Edits to an antibody Fv modelled against a TY-Chap domain protein

The starting design was an antibody Fv modelled across strands and adjoining loops of a TY-Chap N-terminal domain-containing protein from Catenulispora. All structures and effects described here are model-based predictions, untested by experiment.

Target sequence: MSTALEQATPWLALDLVQLREGDVIIARRGGKYVHGRGDTDHLLIETSSNVDLVGDLRLTPEDEQDLRARGWLPPVAGVPGWFREFAWPVSGASALTAAHMMIDIIRHLPAPGVEPLEVVAFNLKSNEPLNLESVRRLRGA

Starting design: VH: EVQLVESGGGLVQPGGSLRLSCAASGFDLFSYRTHWVRQAPGKGLEWVASIKRLVGNDYYADSVKGRFTISADTSKNTAYLQMNSLRAEDTAVYYCARRYDGPLQYWGQGTLVTVSS VL: DIQMTQSPSSLSASVGDRVTITCRASQRVQDDDGLAWYQQKPGKAPKLLIYSVSKLDSGVPSRFSGSRSGTDFTLTISSLQPEDFATYYCQQLDGDGRLTFGQGTKVEIK

Backbone model:
Amino acid sequence: MSTALEQATPWLALDLVQLREGDVIIARRGGKYVHGRGDTDHLLIETSSNVDLVGDLRLTPEDEQDLRARGWLPPVAGVPGWFREFAWPVSGASALTAAHMMIDIIRHLPAPGVEPLEVVAFNLKSNEPLNLESVRRLRGA
Amino acid sequence: EVQLVESGGGLVQPGGSLRLSCAASGFDLFSYRTHWVRQAPGKGLEWVASIKRLVGNDYYADSVKGRFTISADTSKNTAYLQMNSLRAEDTAVYYCARRYDGPLQYWGQGTLVTVSS
Amino acid sequence: DIQMTQSPSSLSASVGDRVTITCRASQRVQDDDGLAWYQQKPGKAPKLLIYSVSKLDSGVPSRFSGSRSGTDFTLTISSLQPEDFATYYCQQLDGDGRLTFGQGTKVEIK
């Protein structure tokens, strides 16, 4: 599991730098998510926040402090999750940083019972699926 | 400016089907949870269903589970409520609404569904 | 599942009166900060008044206030105005992307 996620990280970094406008890659389980999205001016990565989380899924203040320590910024207007932005063009170092931040979230997504990780990628404007190596690797993890 | 506009209501016989639409503008429907709430004539508000495409889950009230399906098309920024096996008690004004950091701050004006023989 | 019992079902009051409406949750929830109050006038969609138990939505007059004691949640109108004739609903988040409304309180101005 953790070795498979570590092996997926460089593939995720490669896919993140190639996202076009409206392209998303989402990993989700147990009511929480992390996603990468290609916007016009930047790469966005985003994870669940208390803006939408309810009940036992809500983040504690300690959880939020941990997100801040790991480089995530709290929600703002238009971005309802904890997020980080990387201006295009995204360097290899920045891409690895983004991928590591996303993999760290995936490692800690809730796993009630034996629920598998769901990984999807598509374009928001065309609704067409994306054929990404990181998706195949994350699904195998 | 955040707006929600419902459409697709009308008169239908019991056992029939209708599809309601909720066209969103001023925000990206993909990233927020959209709710359907209904109100029978002279009655209170009743939650029906919700969807958030980013999280990939949808929820239904017990009274509609198995008969209604909520969905969203990100390319059209529109949510849908497919209503099958309609009953007289489904007669209501149907509102779509979006949560604003917790509560339902943004509401459409509603669309009337009448189920009558 | 959480049920919200709202009381009274209706009331009549004079302009200037203090009006109190109560919702009771059927069970104590660990995070009940998600309670909201809505106003609905005839023929209109509901309008958010209060969220997070006590926070006023933008543009809502200060005569409206919300509070909590245990599983009892209260909406207060400190000095009733003629435009406050409406039906009021409480609403709680019921986990897992679900919501629950109270049955409503109709306020009539004498």

Numbering is sequential along each chain; binder residues carry VH or VL, and all others are the target's. VH F30 lay against I26, F122 and L124, while VH L54 rested on I26, Y33 and H35. VH D28 formed a salt bridge with R37, and VH K52 and VH R99 both paired with D52. VL L93 touched V54. Each candidate was made from the baseline, the best design so far, and compared with it.

The VH R33K + VH K52M + VL D96V + VL G97I change seemed to hurt predicted binding badly. No reliable pose emerged. Methionine could not keep the VH K52 salt bridge to D52, a possible cause, whereas the other three positions had only grazed the target.

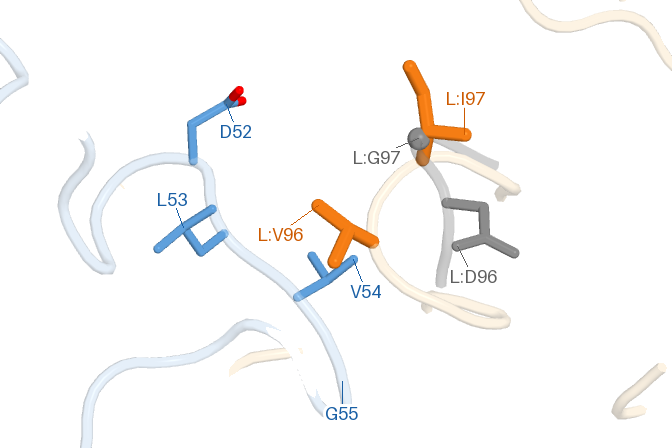
VL D96V + VL G97I are laid onto the baseline pose near D52, V54 and G55, with old side chains gray, new ones orange and target residues blue. Dashes in these pictures mark polar contacts in a single prediction; the text goes by what most predictions agree on, which may be fewer bonds.

VH S31K + VH R53H + VH G56I + VH D101I was evaluated for binding, and the prediction was strongly unfavorable. VH S31 had touched P80, and VH R53 had reached R28, F122 and N127. The candidate could not be placed with confidence, leaving the cause unresolved.

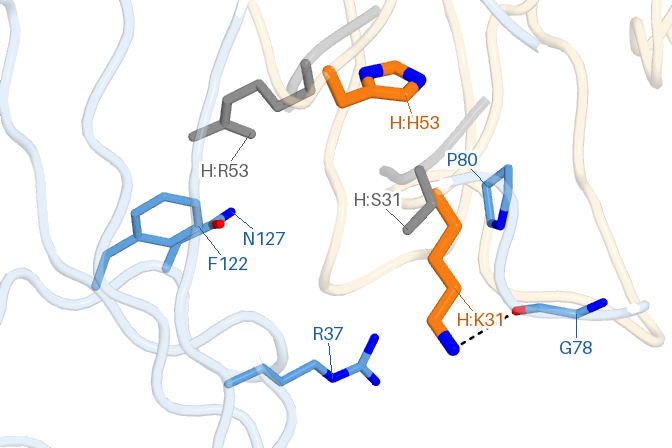
VH S31K + VH R53H are shown with R37, P80, F122 and N127.

VH R53L + VH Y100D was a predicted gain for binding and became the baseline. In CDR-H2, leucine gave up the arginine's contacts with F122 and N127 but kept the backbone hydrogen bond to R28. VH D100 only brushed V51, where the tyrosine had made no steady contact. Elsewhere, VH S31 left P80, VH V55 reached K32, and VL D33 formed a salt bridge with R58, so the benefit may have been indirect.

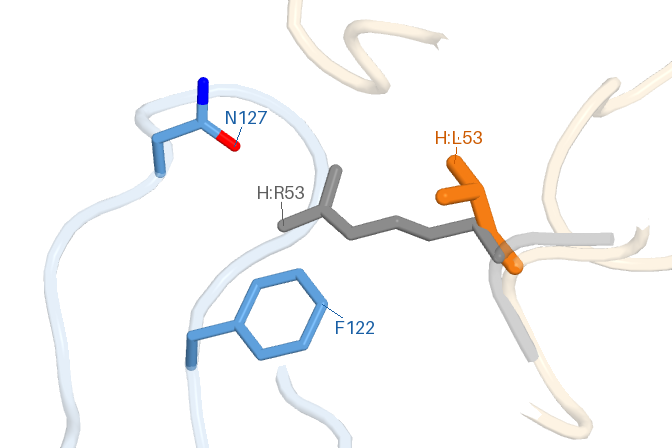
VH R53L is shown with F122 and N127.

The VH D28Y + VH Y32F + VH D101V + VL D31Y change seemed to help in the model, and all four edits were carried forward. Both new tyrosines traded salt bridges for packing, VH Y28 against R37, L124 and K125, and VL Y31 against R58. VH F32 stayed on G78 and P80 without the former hydrogen bond to the G78 backbone, which VH D100 now supplied. VH V101 met P75 and V76, where aspartate had touched V51. Aromatic rings can lie along arginine and lysine side chains, and broader packing plausibly outweighed the lost salt bridges and two lost framework hydrogen bonds to L124.

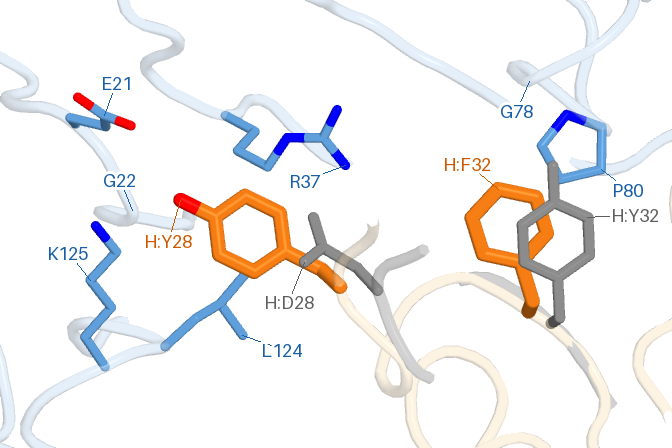
VH D28Y + VH Y32F are shown with R37, G78, P80, L124 and K125.

For VH F30E + VH R33V + VH Y59R + VL L93F, the computed call was strongly unfavorable. Glutamate lost the phenylalanine's hold on I26, F122 and L124, a nonpolar patch ill suited to a charge. Valine removed the salt bridge that VH R33 made with D52 in this baseline. The pose shifted, with VL F93 meeting P75, V76 and A77 instead of V54.

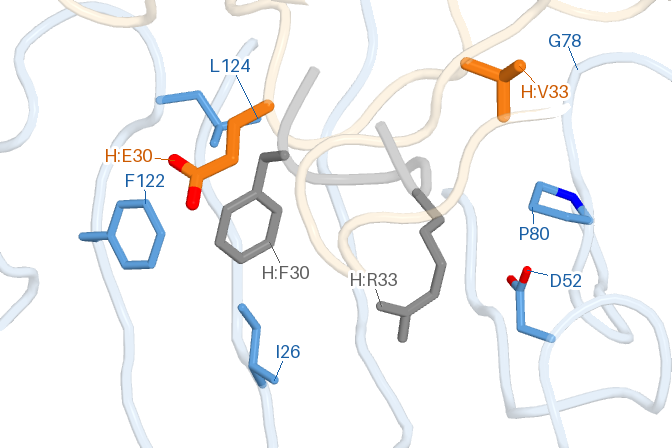
VH F30E + VH R33V are shown with I26, D52, P80, F122 and L124.

VH Y28K + VH R33K was a predicted loss for binding. VH K28 merely skimmed L124, giving up the ring's packing in an already positive neighborhood. VH K33 touched D52 without a salt bridge. VH K52 took over that pairing, apparently without making up the difference.

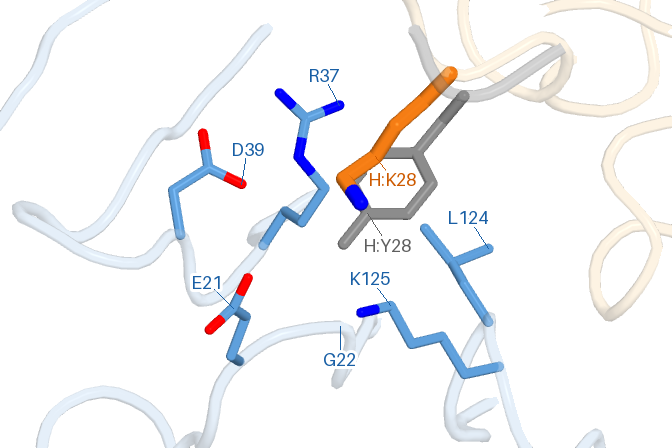
VH Y28K is shown with R37, L124 and K125.

The VH V55L + VL Y31N + VL V53A + VL D96N change seemed to do little to modelled binding and was not kept. VH L55 stayed on Y33 while exchanging G31 for K32, and VL N31 replaced packing against R58 with a hydrogen bond. These looked like even trades, and the other two positions made little or no contact.

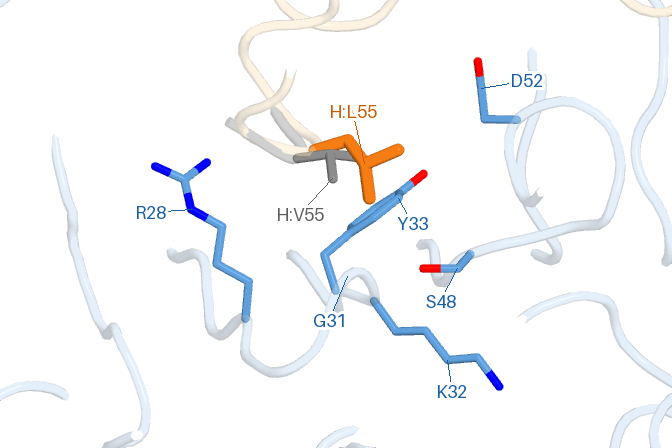
VH V55L is shown with G31, K32 and Y33.

VH S31W + VH L54W + VH D100W + VL D96F was evaluated, and the predicted effect was strongly unfavorable. No dependable pose was found. VH S31 had hydrogen-bonded to R37, VH L54 had fitted against I26, Y33 and H35, and VH D100 had engaged A77 and G78. Three tryptophans may have been too bulky for these sites.

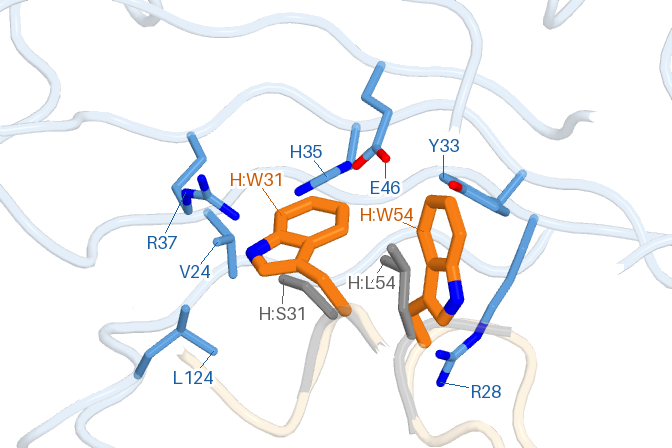
VH L54W + VH S31W are laid onto the baseline pose near R28, Y33, H35 and R37.

VH G56D + VH R99L was binding-neutral in the model, and the baseline stood. Leucine lost the arginine's hydrogen bond to the V51 backbone but lay against V51 and D52. VH D56 brought a like charge near E118, while VH K52 gained a salt bridge with D52, perhaps offsetting these costs.

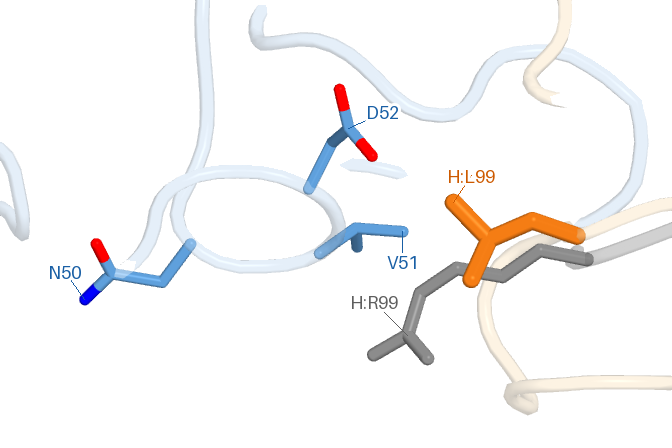
VH R99L is shown with N50, V51 and D52.

The VH F32L + VL Y31F change seemed to hurt predicted binding severely. Leucine kept P80 but lost G78, suggesting that a flat ring covered this loop better. VL F31 still rested on R58, and VH K52 paired with D52. These modest differences did not explain so large a drop.

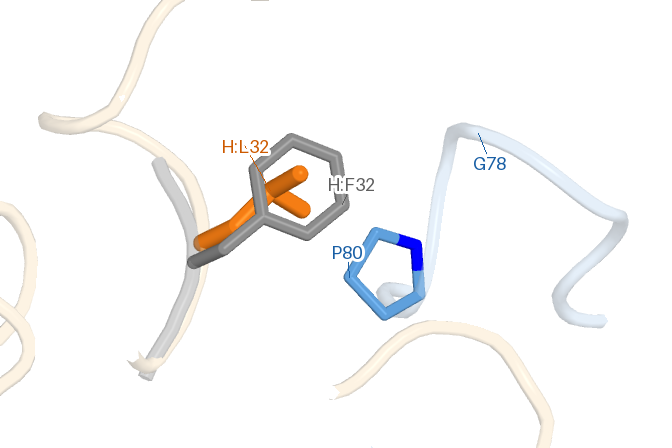
VH F32L is shown with G78 and P80.

The computed call on VH R33E + VH L54F was strongly unfavorable. The model found no convincing placement. Glutamate reversed the charge that had paired with D52, and phenylalanine may have crowded the leucine's site on I26, Y33 and H35. Either could have been responsible.

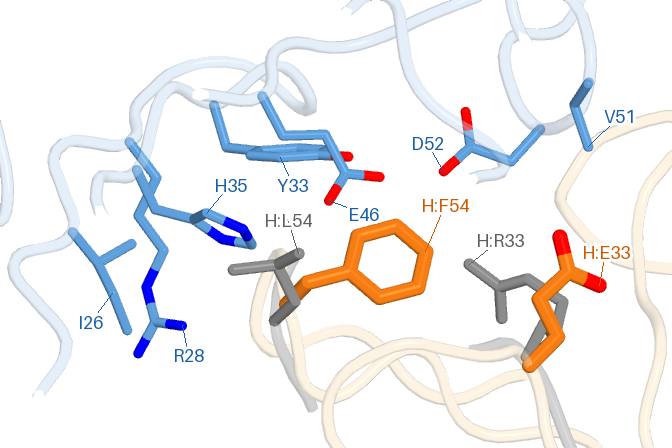
VH L54F + VH R33E are shown with I26, Y33, H35 and D52.

VH R33D + VH V55I was a large predicted loss for binding. Aspartate put a negative charge beside D52 in place of the salt bridge. Isoleucine kept the valine's contacts with G31 and Y33 and added K32, although neighboring VH L54 lost I26. Repulsion was the likelier cause, but the edits were not separated.

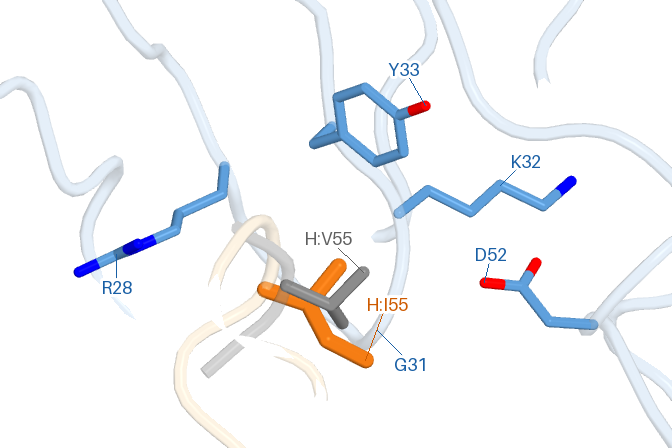
VH V55I is shown with G31, K32 and Y33.

The VH L53A + VH V55L change seemed to leave predicted binding about level and was not adopted. Alanine preserved the hydrogen bond to R28, as expected of a backbone interaction. VH L55 again lay on K32 and Y33, and new contacts from VH K52 to D52 and VL Y31 to G55 brought no evident net benefit.

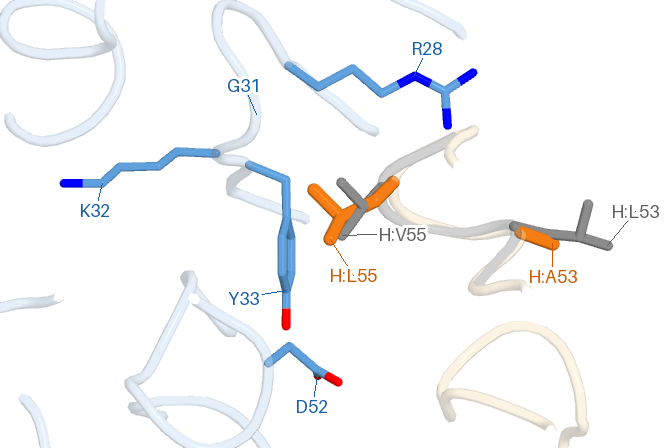
VH V55L + VH L53A are shown with R28, G31, K32 and Y33.

VH S31R + VH L54Y + VH D100E + VL D96S was evaluated for binding, and the prediction was strongly unfavorable. VH R31 gained a salt bridge with E46 but set its charge beside R37, the serine's former partner. VH Y54 left Y33 and H35 for F122, which VH F30 lost, and VH L53 lost its bond to R28. VH E100 kept the aspartate's contacts, so the damage more probably arose in CDR-H1 and CDR-H2.

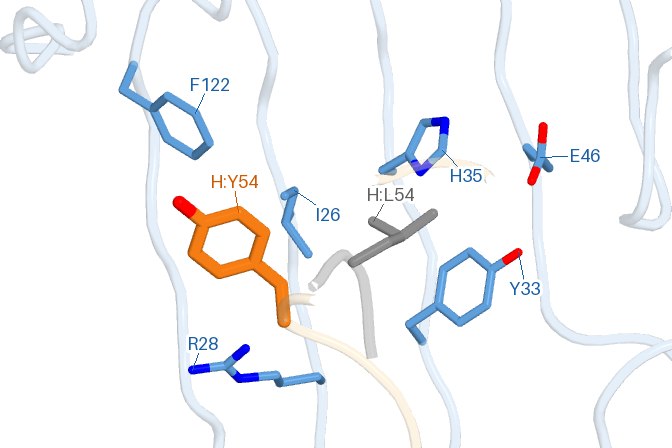
VH L54Y is shown with I26, Y33, H35 and F122.

VH S31I + VH K52E + VL Y31F + VL G95L was a loss for modelled binding. Isoleucine exchanged the hydrogen bond to R37 for packing on R37 and L124, while VH Y28 lost R37 and VH L54 lost I26. VH E52 placed a like charge near D52, whose salt bridge passed from VH R33 to VH R99. A new backbone hydrogen bond between VL L95 and G55 apparently did not compensate.

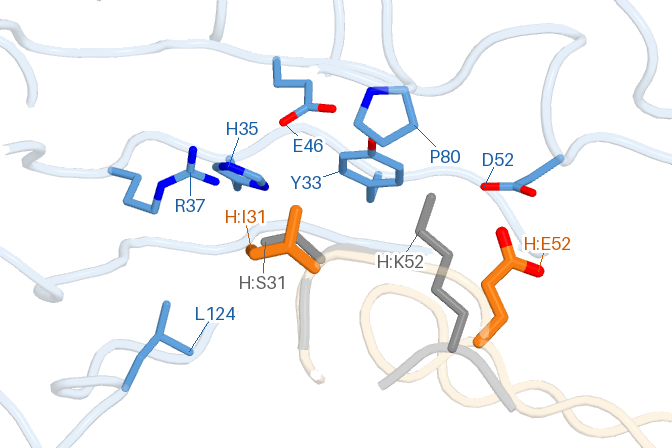
VH S31I + VH K52E are shown with R37, D52 and L124.

The best design overall was the fourth candidate, predicted to bind far better than the start. It carried VH D28Y + VH Y32F + VH R53L + VH Y100D + VH D101V + VL D31Y.

Final design: VH: EVQLVESGGGLVQPGGSLRLSCAASGFYLFSFRTHWVRQAPGKGLEWVASIKLLVGNDYYADSVKGRFTISADTSKNTAYLQMNSLRAEDTAVYYCARRDVGPLQYWGQGTLVTVSS VL: DIQMTQSPSSLSASVGDRVTITCRASQRVQYDDGLAWYQQKPGKAPKLLIYSVSKLDSGVPSRFSGSRSGTDFTLTISSLQPEDFATYYCQQLDGDGRLTFGQGTKVEIK

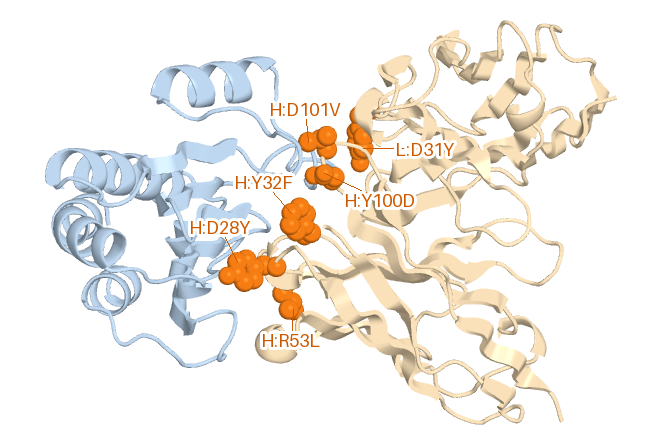
The final complex is shown with the target pale blue, the binder pale orange and side chains that differ from the start as orange spheres.

Because edits always came in groups, preferences at single positions remain inferences. The predictions favored an interface carried mainly by VH: aromatic rings at VH 28 and VH 30 around L124, another at VH 32 over G78 and P80, and leucine at VH 54 against I26, Y33 and H35. Around these, they favored a small polar residue at VH 31 beside R37, arginine at VH 33 facing D52, and VH D100 and VH V101 along the loop from P75 to G78, with VL Y31 and VL D33 engaging R58. VH 53, VH 55 and VH 99 tolerated aliphatic replacements. The predictions disfavored designs with acidic residues near D52, charges in place of the CDR-H1 rings, or bulkier side chains at VH 31 and VH 54.